The target was a CinA family protein from Opitutae, or possibly one domain of it: MNIARAEQLKKLLAKKPRLKLAAAESLTGGNVQALITSVSGASDYFVGGVTAYTLDEKVRQLGVTRRHAKAVNCVSQQVAVEMAMGACQMFGADLAVATTGYAEPSAKHRIKHPMAWWALVHMQRGGKVAAVSGTVELLGASRLEAQQKIAESVVGMLVAYLESLGAAK

The starting nanobody, numbered sequentially along its chain, was: QVQLVESGGGLVQPGGRLRLSCAASGFPFFLAKVQWYRQSPGTERELVAAIGAVLEFTDYGDSVKGRFTISRDNAKTTVYLEMNSLKPEDTATYYCSAFWRMRNYWGRGTQVTVSS

This is the structural model for those sequences.
């Protein structure tokens, strides 16, 4: 994995208000967390993460809505947002990212290429909560490549979000 | 301490309507997903409705879809369940539930009885 994104993240999170970051992963299997922590001093801003790989654990650990998640095989905007919210609660974080999707094609679920929903949740001052979400799809990626490239994309989105906060200052 | 207090239950005729309230305290309400469950004697609790904290996603059980509406008011730290076109099958104790820091918290319930 390319650690350039993780180094950018470190620089941005060292700035005030010094947000604390958490992660909740499914398909990426811990690759988002591994990328975030690949740089020295990550414990200054990264408080923890979880890989919740099954429906039951998404529900139990992160508070994902079982009925909805079951209907969409855990892959939707709502599941990703709920996972990020759960990570904020679990770790007491100001900011969290989450991933859920398919690390390889699934004919059963009509998925032709690896893809994920990702979400970023930010607990802002004044009791406001911001959410940003989207999808990533990879053509021709192996399972491991998909996990790594999706992790890089998600950390890139986190960097872009934090840059947008600094530009608006 | 986390507290959830349901109110608004009662006796109503078939086709009637009720509004349930769930007042929450003791946690950052705006961060919590909240759900309504119901249970009749001799049955398991079943999901009635859920509302998310962020983007306020809603979900409904099949038997109530189109008849019940869940909503939340973060300023009042309260979740509502509007119940329309009530049927005898809706007779149950209704429970409010919130997920906070890896635990589900439950209210004591409010009784809804739909009968002539």
């Amino acid at each position: 994995m390319n650690i350039a994104r993780a180094e950018q993240l470190k620089k941005l999170l060292a700035k005030k208000p010094r947000l604390k970051l958490a992660a909740a992963e499914s398909l990426t299997g811990g690759n988002v967390q591994a990328l975030i922590t690949s740089v020295s001093g990550a414990s200054d801003y990264f408080v923890g993460g979880v890989t919740a790989y099954t429906l039951d654990e998404k529900v139990r650990q992160l508070g994902v809505t079982r009925r909805h998640a079951k209907a969409v095989n855990c892959v939707s905007q709502q599941v990703a947002v709920e996972m990020a919210m759960g990570a904020c609660q679990m770790f007491g974080a100001d900011l969290a990212v989450a991933t859920t999707g398919y690390a390889e094609p699934s004919a059963k679920h009509r998925i032709k290429h690896p893809m994920a929903w990702w979400a970023l949740v930010h607990m802002q001052r004044g009791g406001k909560v911001a959410a940003v979400s989207g999808t990533v799809e990879l053509l021709g990626a192996s399972r491991l490549e998909a996990q790594q490239k999706i992790a890089e994309s998600v950390v890139g989105m986190l960097v872009a979000y934090l840059e947008s906060l600094g530009a608006a200052k | 301490q986390v507290q959830l207090v349901e109110s608004g239950g009662g006796l109503v005729q078939p086709g009637g309507r009720l509004r349930l309230s769930c007042a929450a305290s003791g946690f950052p309400f705006f961060l919590a997903k909240v759900q309504w469950y119901r249970q009749s004697p001799g049955t398991e609790r079943e999901l009635v409705a859920a509302i998310g904290a962020v983007l306020e996603f809603t979900d409904y059980g099949d038997s109530v879809k189109g008849r019940f509406t869940i909503s939340r008011d973060n300023a009042k730290t309260t979740v509502y369940l509007e119940m329309n076109s009530l049927k005898p099958e809706d007779t149950a104790t209704y429970y409010c539930s919130a997920f906070w820091r890896m635990r589900n918290y439950w209210g004591r319930g409010t009784q809804v009885t739909v009968s002539s």

All structures and binding effects were predictions from modelled interfaces, and none was measured.

The first step put isoleucine in place of Phe99 and histidine in place of Trp100, both in the binder's CDR3. The pair was predicted to be strongly deleterious. Phe99 had rested against target Leu62 and Gly63, and Trp100 against target Gln89. Without those aromatic rings no reliable pose emerged, though neither swap could be singled out.

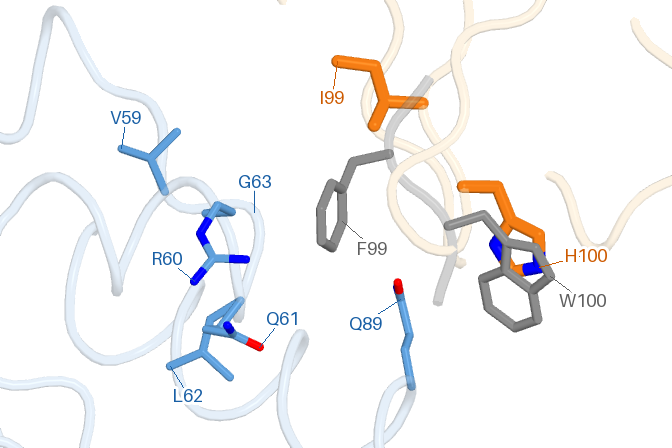
Isoleucine in place of Phe99 and histidine in place of Trp100 near target Leu62, Gly63 and Gln89, with old side chains gray, new ones orange and target residues blue. Throughout, dashed lines are the polar contacts of just the one model drawn; the text follows the consensus of the predictions, so the two can differ.

Glycine in place of Phe99, on its own, also fell far behind the reference, still the starting design, in the prediction. Glycine left no side chain to cover target Leu62 and Gly63, and the model could not place the binder confidently.

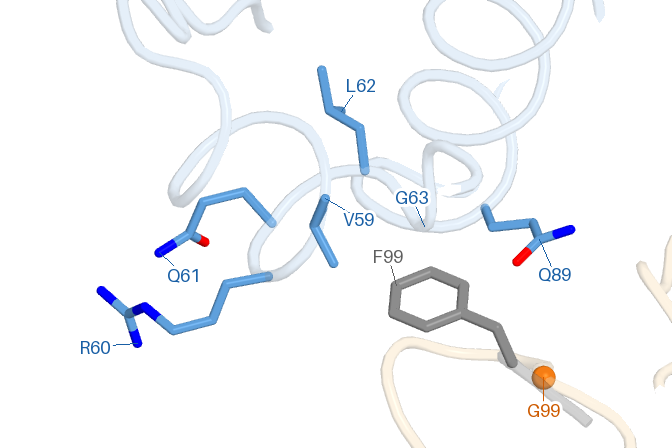
Glycine in place of Phe99, near target Leu62 and Gly63.

Methionine in place of Leu31, in CDR1, was expected to enhance affinity greatly. Leucine had touched target Met85 and Met123, with a backbone hydrogen bond to Gln89. Methionine kept that bond and Met123, and traded Met85 for packing against target Cys88 and Gln89. Its flexible, unbranched chain may have fitted this patch better. Binder Leu55 also reached target Ala131. This design became the reference.

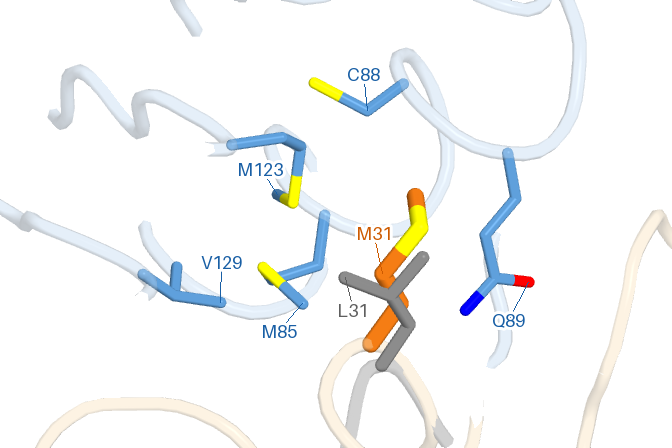
Methionine in place of Leu31, among target Met85, Cys88, Gln89 and Met123.

Next came histidine in place of Phe30, in CDR1, with arginine in place of Met102, in CDR3. Together they outperformed the reference in silico. Histidine kept target Gly127 but gave up phenylalanine's contacts with Met123 and Val129. Arginine packed against target Gln61 and Met90, as methionine had, and added a hydrogen bond to Gln61, while binder Asp59 met target Thr65. The new bond may have helped, but the swaps were not tested separately. Both were carried forward.

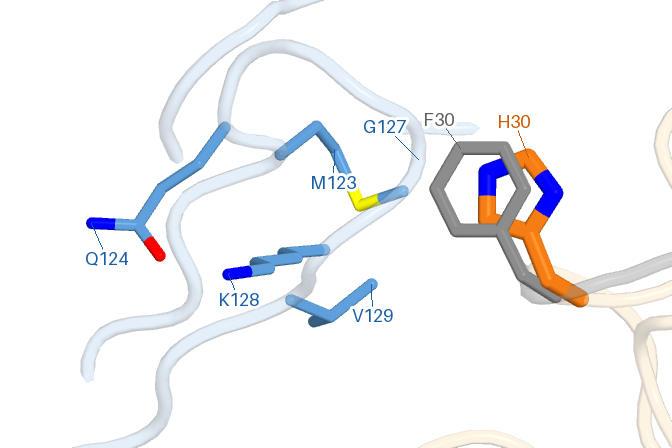
Histidine in place of Phe30, near target Met123, Gly127 and Val129.

With valine in place of Phe99, the binder was much less likely to bind, by the model. No dependable pose remained. Valine was hydrophobic, but probably too short to span target Leu62 and Gly63.

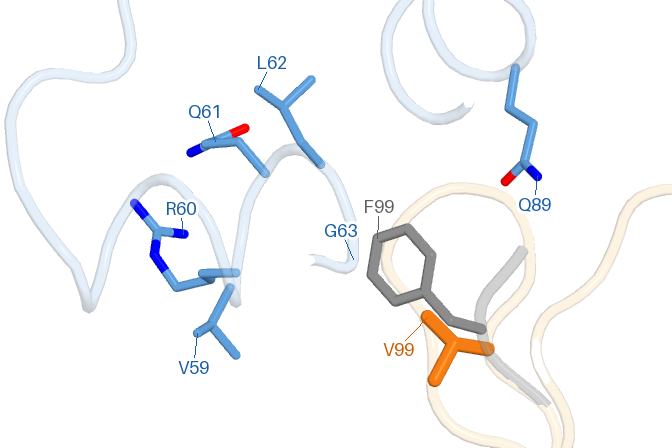
Valine in place of Phe99, near target Leu62 and Gly63.

Asparagine in place of both Phe57, in CDR2, and Trp100 was expected to reduce affinity sharply. Phe57 had lain across target Gln77, Gln78 and Val81; asparagine held only Gln78, albeit with a hydrogen bond. Asn100 merely grazed target Gln89, and binder Lys33 and Asp59 lost their contacts with target Thr65. Small amides seemed unable to replace the rings' combined surface.

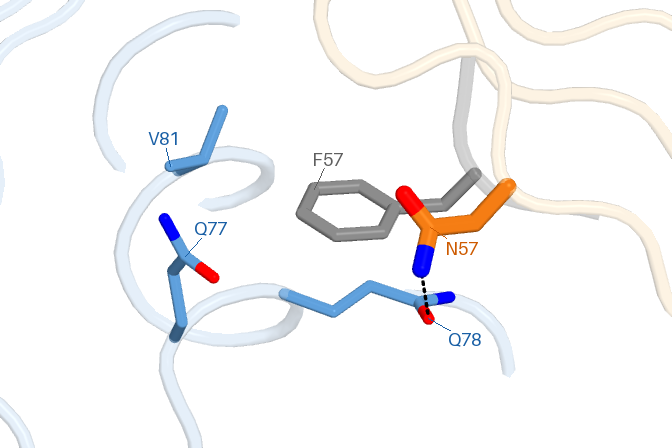
Asparagine in place of Phe57, near target Gln77, Gln78 and Val81.

Leucine in place of Phe99 underperformed badly in silico. It retained target Gly63 but lost Leu62, suggesting that it lacked the ring's reach. Elsewhere, binder Asp59 traded its hydrogen bond to target Gln78 for a salt bridge with Arg67, and binder Leu47 lost touch with that arginine.

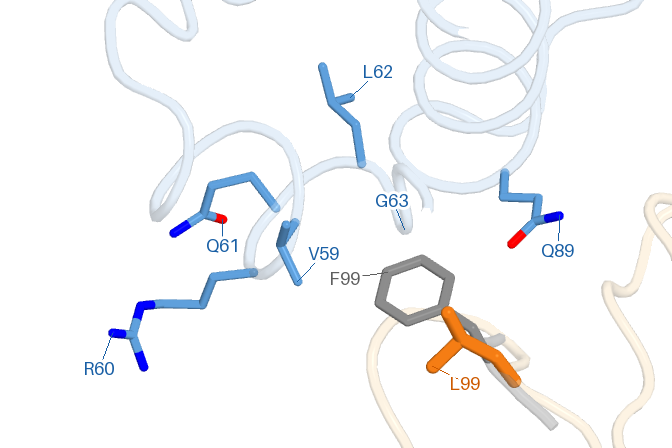
Leucine in place of Phe99, near target Leu62 and Gly63.

A CDR2 step combined proline in place of Val54 with leucine in place of Phe57, and came out far behind in the prediction. Proline preserved valine's contacts with target Met85 and Val129, but leucine kept only target Gln78, losing Gln77 and Val81. Either the smaller footprint or proline's constraint on the loop could have been responsible.

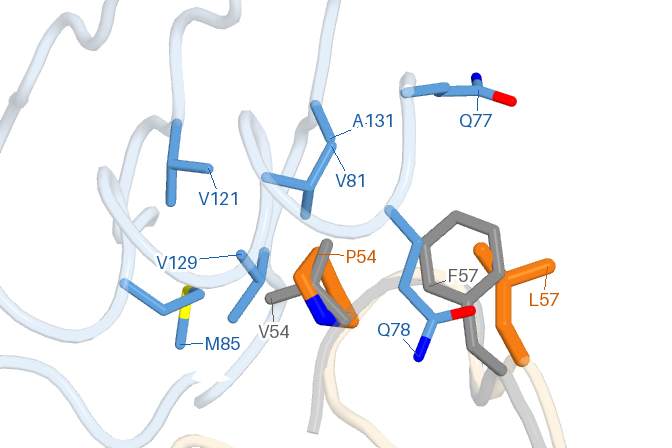
Proline in place of Val54 and leucine in place of Phe57, near target Gln77, Gln78, Val81, Met85 and Val129.

Tyrosine in place of Ala32, in CDR1, was predicted to be highly deleterious. Alanine had only brushed target Gln89, yet with tyrosine the model found no convincing complex. There may have been no room for a larger side chain.

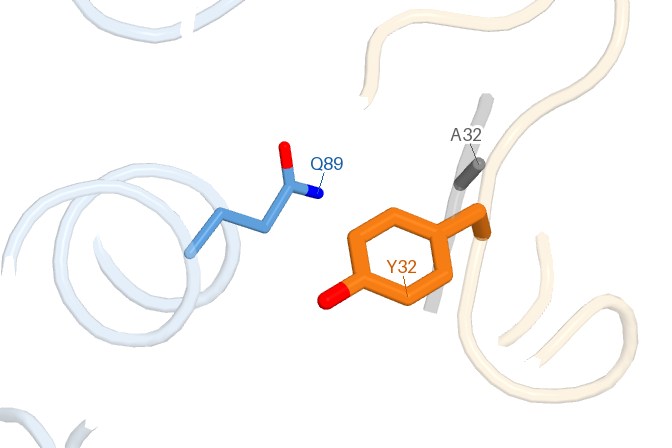
Tyrosine in place of Ala32, beside target Gln89.

Proline in place of Arg101, in CDR3, made binding far less likely, by the model. Arginine had hydrogen-bonded to target Gln89 through its own backbone, and also to that glutamine's backbone. Proline still touched Gln89, but it had neither a backbone NH nor a polar side chain, and the bonds vanished, a plausible cause of the drop.

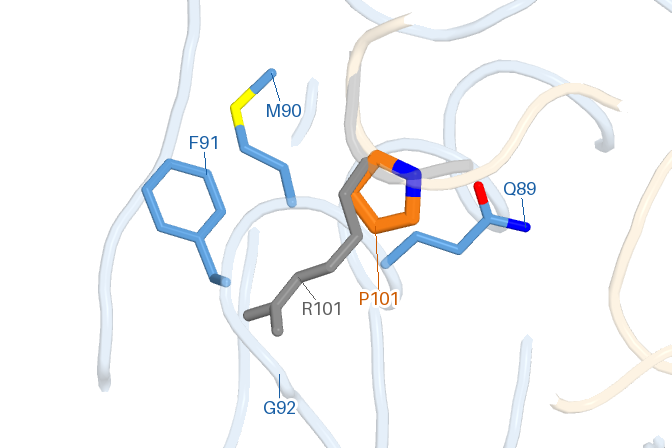
Proline in place of Arg101, near target Gln89 and Met90.

Isoleucine in place of Val54, paired with glycine in place of Asp59, was expected to reduce affinity substantially. Isoleucine added target Val81 and Val121 to valine's contacts. Glycine removed aspartate's unfavorable closeness to target Glu82, but also its packing on Thr65 and hydrogen bond to Gln78. Binder Leu47 and Tyr60 lost hold of target Arg67 too. These polar losses, or crowding at position 54, might have explained the result.

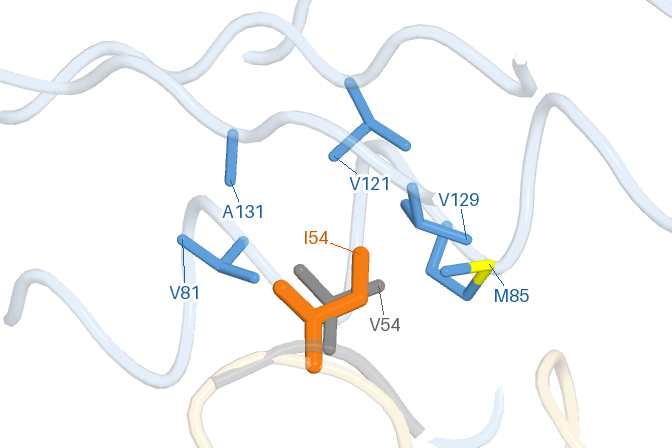
Isoleucine in place of Val54, among target Val81, Met85, Val121 and Val129.

Glutamate in place of Ala32 trailed the reference by a wide margin in silico. Alanine's light touch on target Gln89 gave way to an uncertain pose. As with tyrosine, size was a likely obstacle, perhaps compounded by burying a charge.

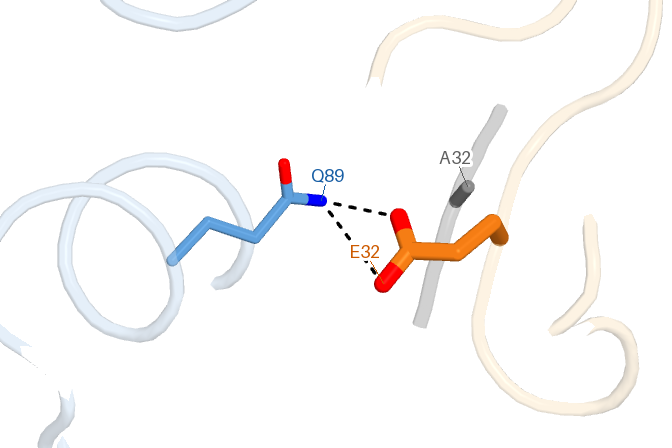
Glutamate in place of Ala32, beside target Gln89.

Tryptophan in place of His30, together with serine in place of Trp100, came out far behind in the prediction. Trp30 kept target Gly127 and added Met123, whereas Ser100 scarcely reached target Gln89. Binder Asp59 also shifted from target Thr65 and Gln78 to Arg67. Losing the ring at position 100 may have mattered, although that swap was never isolated.

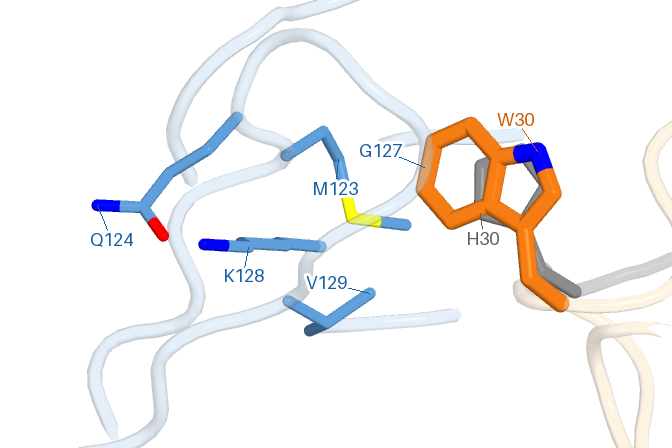
Tryptophan in place of His30, near target Met123, Gly127 and Val129.

Tryptophan in place of Phe99 was predicted to be deleterious, though less so than the smaller replacements. It kept target Leu62 and Gly63 and reached Gln61 and Gln89 as well. The added contacts did not explain the decline; the larger ring may have fitted less comfortably.

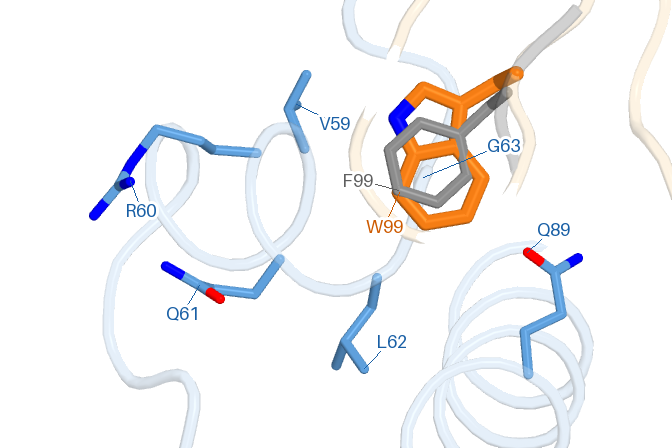
Tryptophan in place of Phe99, among target Gln61, Leu62, Gly63 and Gln89.

Threonine in place of Met31, with tyrosine in place of Phe57, underperformed in silico. Threonine maintained the backbone bond to target Gln89 and the contact with Met123. Tyrosine stayed on target Gln78 and hydrogen-bonded to Thr65 and Glu82, but left Gln77 and Val81, while binder Asp59 lost target Thr65 and Gln78. The new bonds may simply have displaced useful contacts, though threonine could also have contributed.

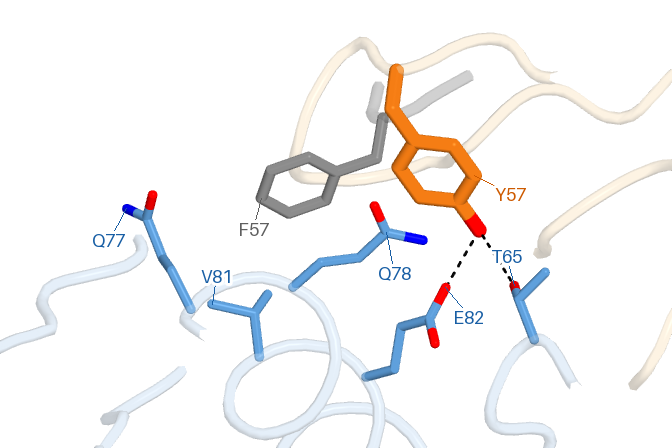
Tyrosine in place of Phe57, among target Thr65, Gln77, Gln78, Val81 and Glu82.

Alanine in place of Val54 was predicted to be beneficial. It kept target Met85 and let go of Val129, while binder Phe99 gained contact with target Gln89. A smaller side chain may have let the nanobody settle more closely elsewhere. This design became the reference.

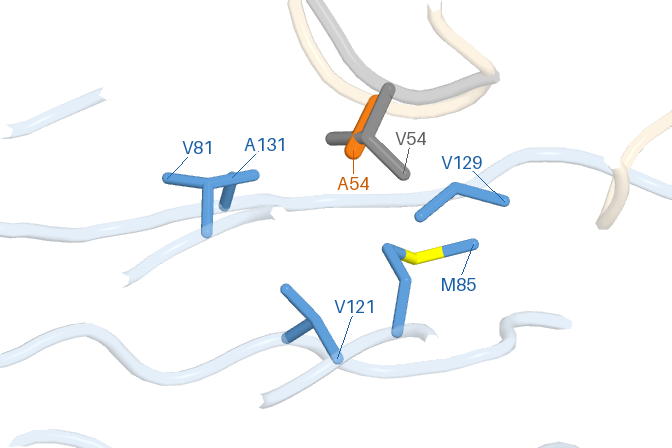
Alanine in place of Val54, near target Met85 and Val129.

That design was the best overall, far ahead of the start in the prediction and with a confidently modelled interface. It carried His30, Met31, Ala54 and Arg102: QVQLVESGGGLVQPGGRLRLSCAASGFPFHMAKVQWYRQSPGTERELVAAIGAALEFTDYGDSVKGRFTISRDNAKTTVYLEMNSLKPEDTATYYCSAFWRRRNYWGRGTQVTVSS

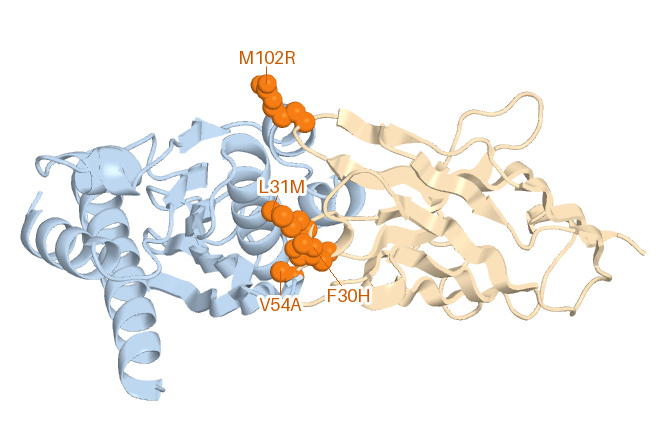
The final complex, with the target pale blue, the binder pale orange and side chains that differ from the start as orange spheres.

For this target, the predictions favored a binder built around target Gln89, with backbone hydrogen bonds from Met31 and Arg101 and packing from Trp100. They favored phenylalanine at binder position 99, over target Leu62 and Gly63, above every smaller or larger alternative tried. Flexible methionine suited position 31, and small alanine suited positions 32 and 54. Evidence from paired swaps supported aromatic Phe57 across target Gln77, Gln78 and Val81, Trp100 on Gln89, and His30 together with Arg102. Binder Lys33 bonded to target Gly63 and Thr65, and framework Leu47, Tyr60 and Asp62 held target Arg67, though none was varied.

The predictions argued against bulk or charge at binder position 32, proline at 101, and removing the rings at 57, 99 or 100. Here, fit appeared to matter more than simply touching more of the target.